User: The target is the ribonuclease VapC from Candidatus Gottesmanbacteria.

Target sequence: MAKLLDANTVIRYLTADDEKKAKRVEKFLRQTTEKLILTDVTVAEVVWVLESHYEVPKSDIVAKLQLFLTLETVHAAKPLLSDALTFYWSYNIDYIDAYIAAYAIHHDVDTIVSYDHDLDKIPSISREEP

Starting minibinder: SAEEAREANEAVAKAALAILEYLLEQGATLSPEFREYRAERAEKYGADNPELREKIRRVLEELKRQQ

Backbone model:
Amino acid sequence: MAKLLDANTVIRYLTADDEKKAKRVEKFLRQTTEKLILTDVTVAEVVWVLESHYEVPKSDIVAKLQLFLTLETVHAAKPLLSDALTFYWSYNIDYIDAYIAAYAIHHDVDTIVSYDHDLDKIPSISREEP
Amino acid sequence: SAEEAREANEAVAKAALAILEYLLEQGATLSPEFREYRAERAEKYGADNPELREKIRRVLEELKRQQ
């Protein structure tokens, strides 16, 4: 049986800003034997909220999500998401750019059509303008 | 430039090491497949820095042992 994790649930767990909800999520994650699906879009939302609303430093966002991805019950594109998070921190670029670069690399696509010069920081891909 | 590419790869390797050290500190469990993937990435991004590659390799071995 499978269920989806939404961004708010993940945020409660990672920030523990609502102690009661955070404890409930922690208990749920510890006790569940079900497949919990974490989508690429949800990860992007979590990153944006943690950075923009909670003003969490990139290194902490990355550390927390990389740890979250180690949970066996959490099912996600873990190699892809792990690379995206690492690029987001190490290249100091927007998460969406990091994700697109990781996606390109994982699908053996070497060229990204974009006006965003931040992508030039990534050696294994090429940027092309229309 | 080749120098910019080496610096960029080193930045990724340093971030990867910091992430792995955090995971070890937290007692995380990595699947064998995911651990192997991270080792492969460490070889790629640490190619020009043997000291970083060795540090990453050691942390990955320690993560394997704590499982």

Every structure and effect here comes from computational prediction, and none has been confirmed by experiment.

Do the binder substitutions I19→L, F34→W and R38→K do anything to binding at all?

Expert: Yes, they are predicted to weaken it greatly, leaving no reliable binding arrangement. In the starting design, I19 on helix 1 nestles among the target's V62, Q66, T86 and W89. On helix 2, F34 rests against target K78 and S82, and R38 hydrogen-bonds to target Q66 and S82. Any of the changes could be responsible. The starting design remains the template, the best so far and the basis for each mutant.

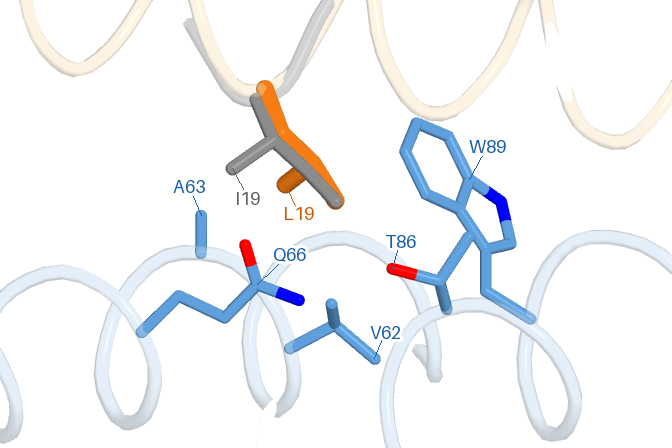
I19→L near target V62, A63, Q66, T86 and W89, with the old side chain gray, the new one orange and target residues blue. Here and below, any dashes link polar atoms that lie close in one sampled model; a bond that most other predictions lack is treated as absent in the text.

User: Explain how Y22→T changes binding.

Expert: It erodes predicted binding. Y22, on helix 1, lies against the target's A63 and L67, whereas threonine only grazes A63. It is probably too short to cover this hydrophobic patch, and the template keeps its tyrosine.

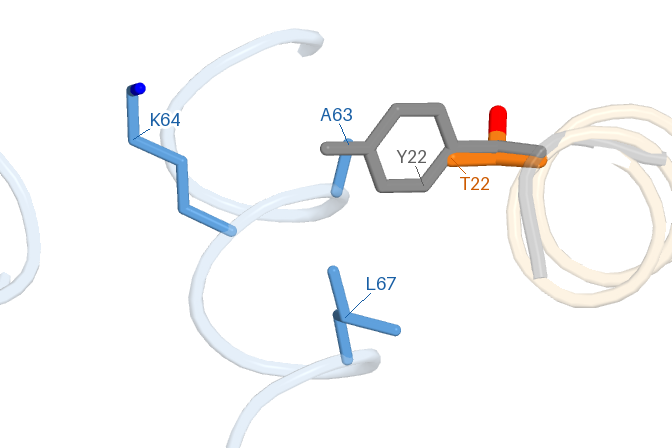
Y22→T beside target A63, K64 and L67.

User: Briefly: A11→E and binding?

Expert: It severely impairs modelled binding and is dropped. A11, on helix 1, just brushes the target's S90, and the mutant has no dependable placement. So light a contact explains little, though a larger, charged side chain may be hard to accommodate there.

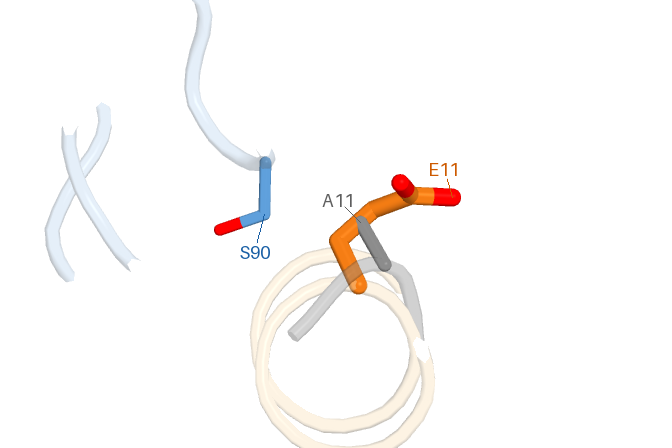
A11→E overlaid on the template's pose, near target S90.

User: How do A15→K, Q26→N and R38→W look for binding?

Expert: Promising: predicted binding improves, and this mutant becomes the template. On helix 1, K15 keeps alanine's contacts with target W89 and S90, and N26 keeps glutamine's with target L67. W38 trades arginine's hydrogen bonds for packing against target Q66. The binder's R41 also settles against target D83, while its V12 leaves target F87. Lysine's long stem and tryptophan's broad ring may bury more surface, but the credit belongs to the set.

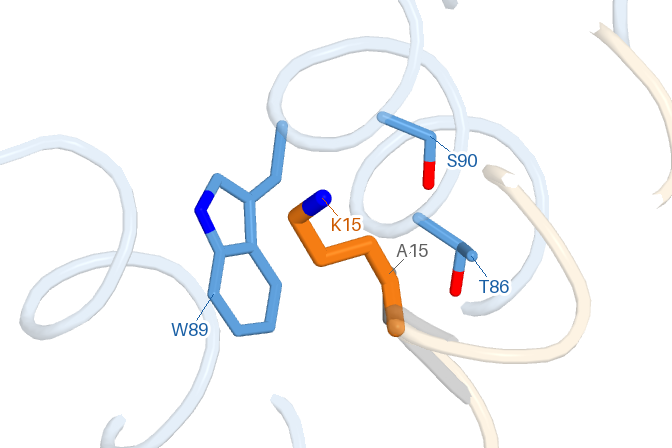
A15→K beside target T86, W89 and S90.

User: Does A5→V do anything to binding?

Expert: Not really, it's predicted to be about neutral. Either residue, near the start of helix 1, touches P123 in a target loop. The extra methyl groups apparently add little, so A5 stays.

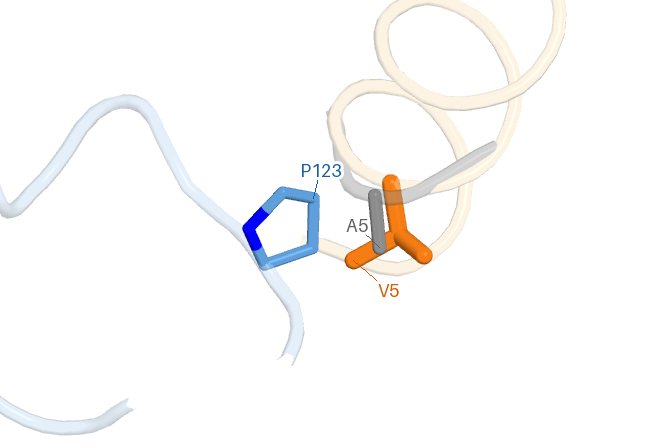
A5→V next to target P123.

User: How do I19→V, Y37→I and R41→A change binding?

Expert: They erode it sharply in the prediction, which finds no convincing complex. Valine shortens the side chain lying among target V62, Q66, T86 and W89. On helix 2, isoleucine replaces the ring against target P79, and alanine removes R41's salt bridge to target D83 and hydrogen bond to target S82. These effects can't be separated, and none of the substitutions is kept.

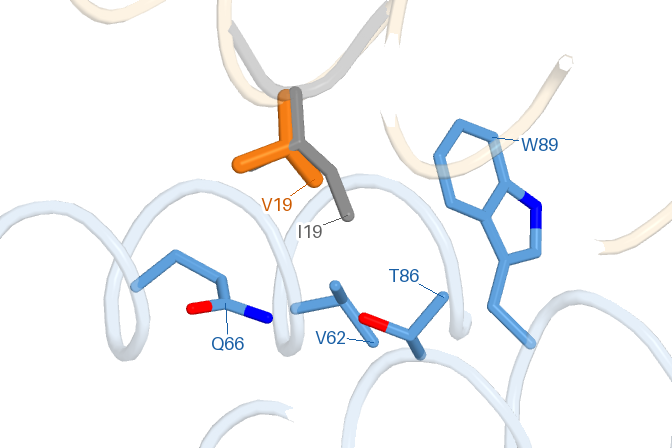
I19→V overlaid on the template's pose, among target V62, Q66, T86 and W89.

User: Briefly: Y37→H and binding?

Expert: It improves predicted binding. In the template, Y37 rests on target P79 but no longer makes the hydrogen bonds to target D83 and H106 seen at the start. Histidine keeps the P79 contact and hydrogen-bonds to D83, probably because its smaller ring places a donor within easy reach of the carboxylate. The binder's V12 also gains contact with target S90, and its L23 with target Q66. H37 joins the template.

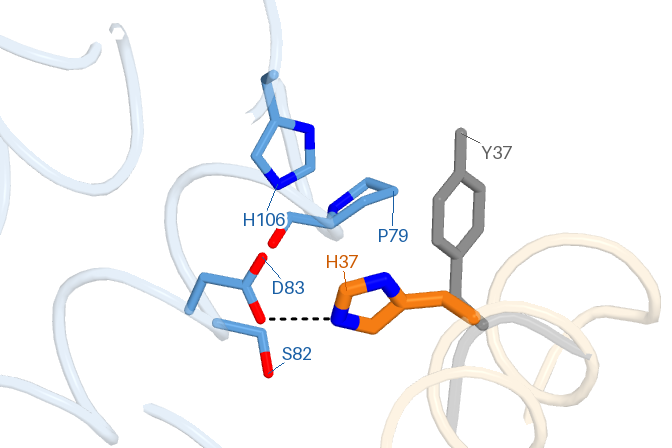
Y37→H near target P79, S82, D83 and H106.

User: How do T29→K, R41→L and N49→F look?

Expert: Favorable: computed binding improves, and all three enter the template. The contacts don't explain why. Loop residue 29 only skims target T70 before and after, and loop residue 49 has no lasting target contact in either form. L41 gives up the salt bridge to target D83 and hardly reaches it, so that charge pair appears dispensable in this setting.

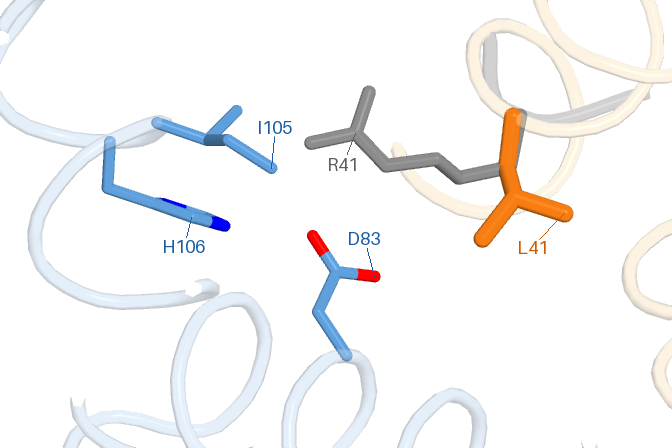
R41→L near target D83, I105 and H106.

User: Does K15→L do anything to binding?

Expert: Yes, it is predicted to weaken it drastically, with no trustworthy pose remaining. K15 lies along the target's W89 and S90, as alanine did earlier. Perhaps a small or slender side chain fits there while branched leucine crowds the surface. The template keeps lysine.

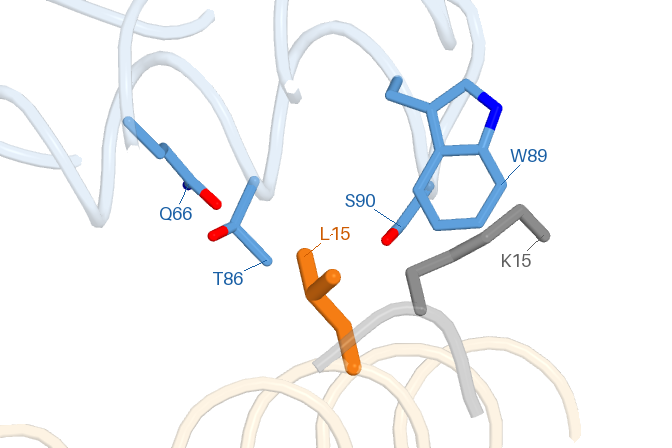
K15→L near target Q66, T86, W89 and S90.

User: What do A8→M, K15→V and W38→L do to binding?

Expert: They erode modelled binding badly, and the mutant is set aside. It can't be placed reliably, so only the old contacts are known: A8, on helix 1, against target Y91 and P123, K15 against target W89 and S90, and W38 against target Q66. Branched valine may share leucine's difficulty at 15, but crowding at 8 or losing the ring at 38 could matter as much.

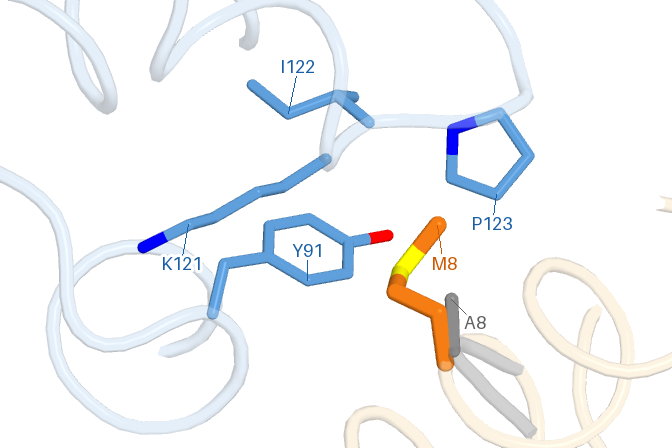
A8→M overlaid on the template's pose, near target Y91, K121, I122 and P123.

User: Briefly: V12→P, K15→A and F34→Y?

Expert: They impair predicted binding, so the template stands. P12 still meets target S90 and Y91, A15 keeps target W89 but loses S90, and Y34 retains target K78 and S82 while exchanging L69 for T70. Helix 1 seems to shift: its A5 leaves target P123 and its I19 leaves target T86, while A8's backbone hydrogen-bonds to target Y91 and A11 meets target S90. Proline could be distorting the helix, though its effect isn't isolated.

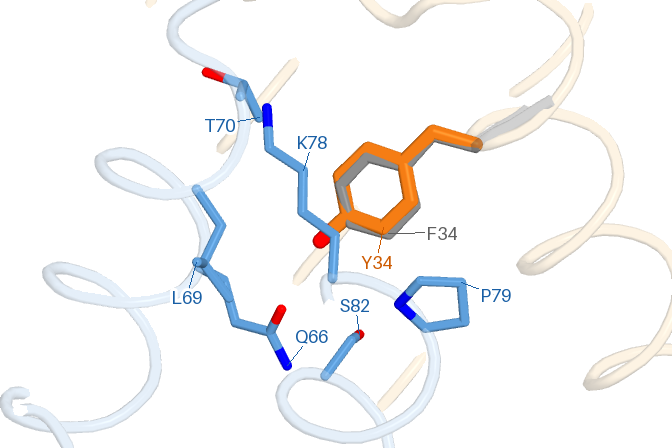
F34→Y among target Q66, L69, T70, K78, P79 and S82.

User: How do A5→V, L23→I and A28→T look for binding?

Expert: Very poor: predicted binding deteriorates until no credible complex remains, and they are discarded. A5→V was neutral in an earlier template, so suspicion falls on the other two. L23, on helix 1, fits against target Q66, L67 and T70, and A28, in the following loop, also touches T70. Both replacements branch close to the backbone, which may crowd this shared spot.

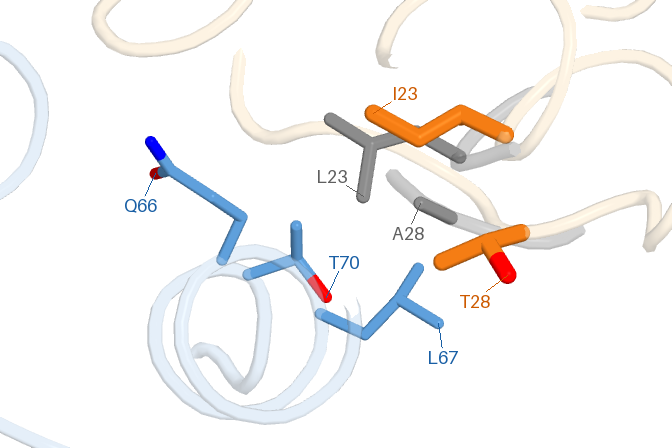
L23→I and A28→T beside target Q66, L67 and T70.

User: Do A8→I, K15→R and F34→R affect binding at all?

Expert: Yes, they are expected to weaken it greatly, and no firm pose emerges. Isoleucine adds bulk where A8 meets target Y91 and P123, while arginine preserves the length and charge of K15. At 34, a positive charge replaces the ring against target L69, K78 and S82, and might be repelled by K78. The cause is unresolved, and the template is unchanged.

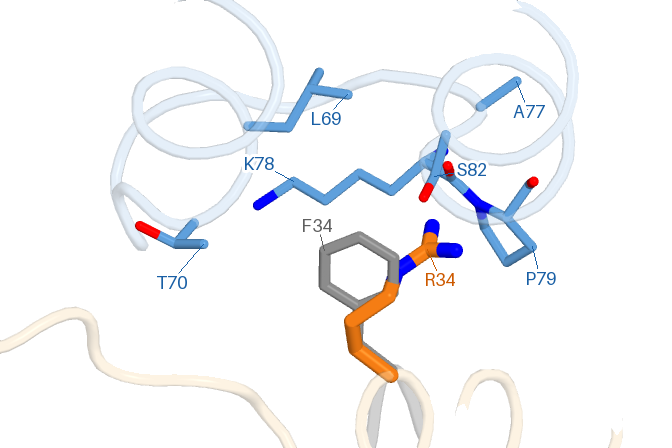
F34→R overlaid on the template's pose, near target L69, K78, P79 and S82.

User: Explain how K15→R, K29→E and F34→M change binding.

Expert: They leave predicted binding about as is, and aren't adopted. R15 keeps target W89 and S90, and E29 skims target T70 as lysine did. M34 holds target K78 and gains P79, but loses L69 and S82. The binder's E33 also reaches target P79, while its L30 leaves target T70. Since arginine is tolerated at 15 here, the previous mutant's drop more likely came from A8→I or F34→R.

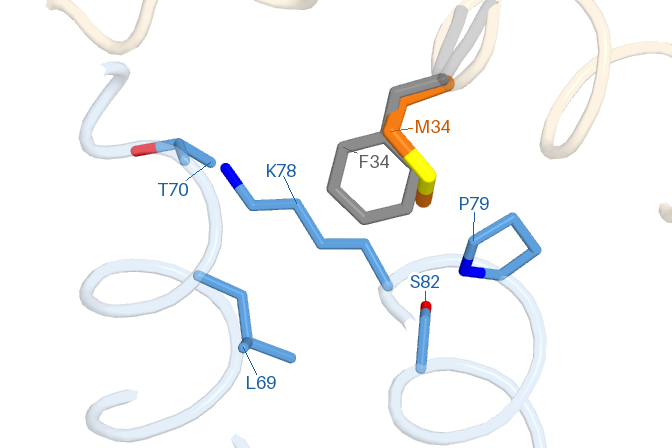
F34→M near target L69, T70, K78, P79 and S82.

User: Briefly: L41→M and binding?

Expert: No real effect is predicted. Methionine reaches far enough to lie against target D83, which leucine only grazes, but a nonpolar contact with a carboxylate probably offers little. L41 stays.

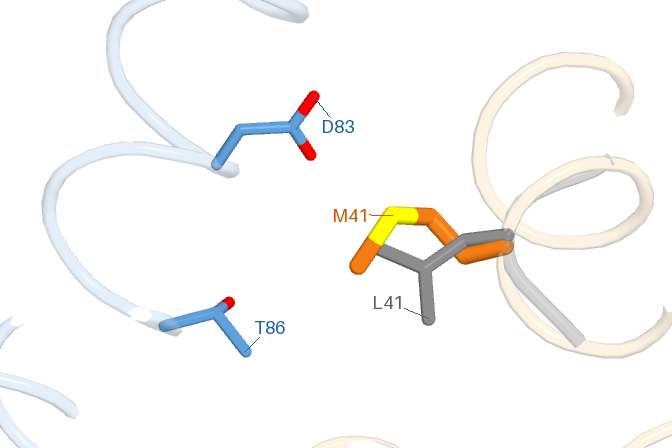
L41→M beside target D83 and T86.

User: How does N26→Q look?

Expert: Unremarkable, with computed binding essentially unchanged, so N26 remains. Both amides touch target L67, although with glutamine the binder's L23 loses target Q66. This reversal suggests that Q26→N contributed little to the earlier gain, pointing instead to A15→K, R38→W or both.

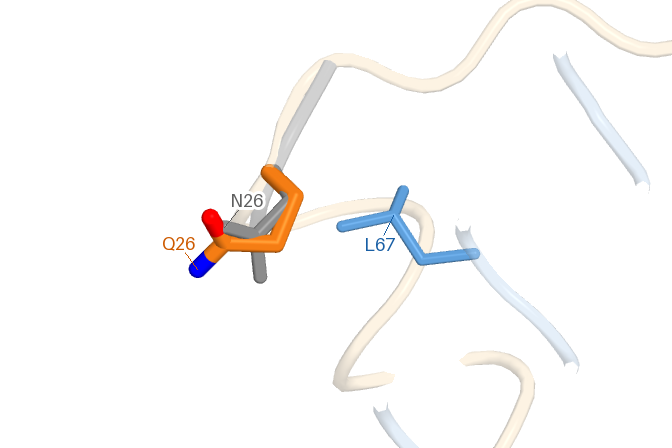
N26→Q next to target L67.

User: Do V12→G, F34→R and L41→I do anything to binding?

Expert: Yes, they weaken modelled binding severely, leaving its geometry uncertain, and are not kept. Glycine removes the side chain touching target S90 and Y91 and may loosen helix 1. Arginine again replaces the ring beside target L69 and K78, while isoleucine alters a position with little hold on target D83. Both mutants carrying F34→R fare badly, but neither tests it alone.

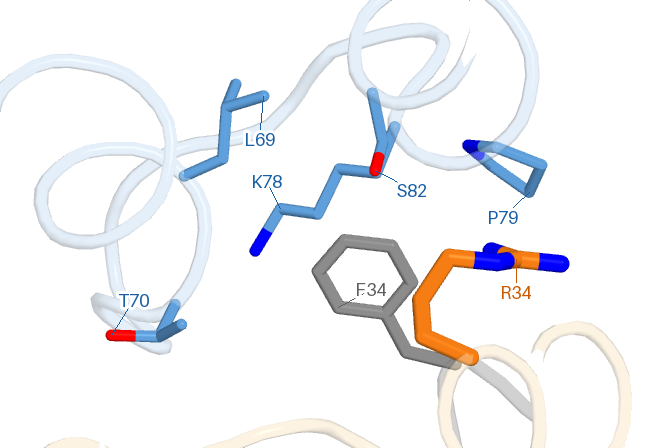
F34→R overlaid on the template's pose, among target L69, T70, K78, P79 and S82.

User: Which design is best overall, and what does this target want from a binder?

Expert: The best carries A15→K, Q26→N, T29→K, Y37→H, R38→W, R41→L and N49→F. It has a confidently modelled interface and is predicted to bind far better than the starting design.

Final sequence: SAEEAREANEAVAKKALAILEYLLENGAKLSPEFREHWAELAEKYGADFPELREKIRRVLEELKRQQ

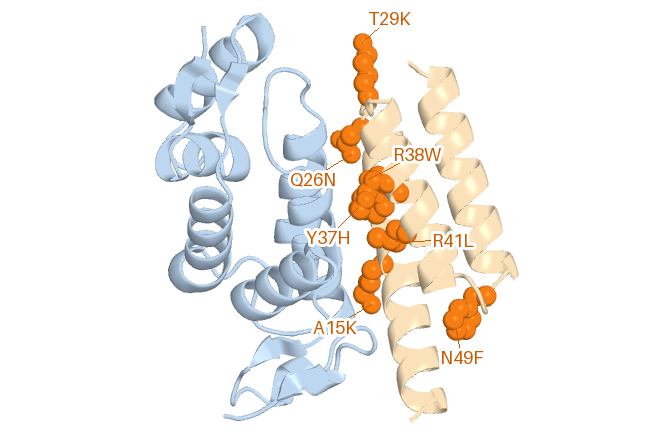
The whole final complex, with the target pale blue, the binder pale orange and side chains that differ from the start as orange spheres.

On binder helix 1, the predictions favor a large ring like Y22 over target A63 and L67, and lysine, or possibly arginine, at 15 along target W89 and S90. They also support keeping I19 among target V62, Q66, T86 and W89, L23 and A28 at target T70, and A8 and V12 near target Y91, although these were changed only in combinations.

On helix 2, they favor histidine at 37, which in the final model hydrogen-bonds to target D83 and the backbone of target P79. An uncharged, hydrophobic residue such as F34 suits the area around target K78, and W38 against target Q66 belongs to a favorable set. Binder positions 5, 26 and 41 tolerate the conservative swaps tested singly.

The clearest things to avoid are glutamate at binder position 11, leucine at 15 and threonine at 22. With less certainty, the predictions also argue against extra bulk at 8, proline or glycine at 12, and arginine at 34.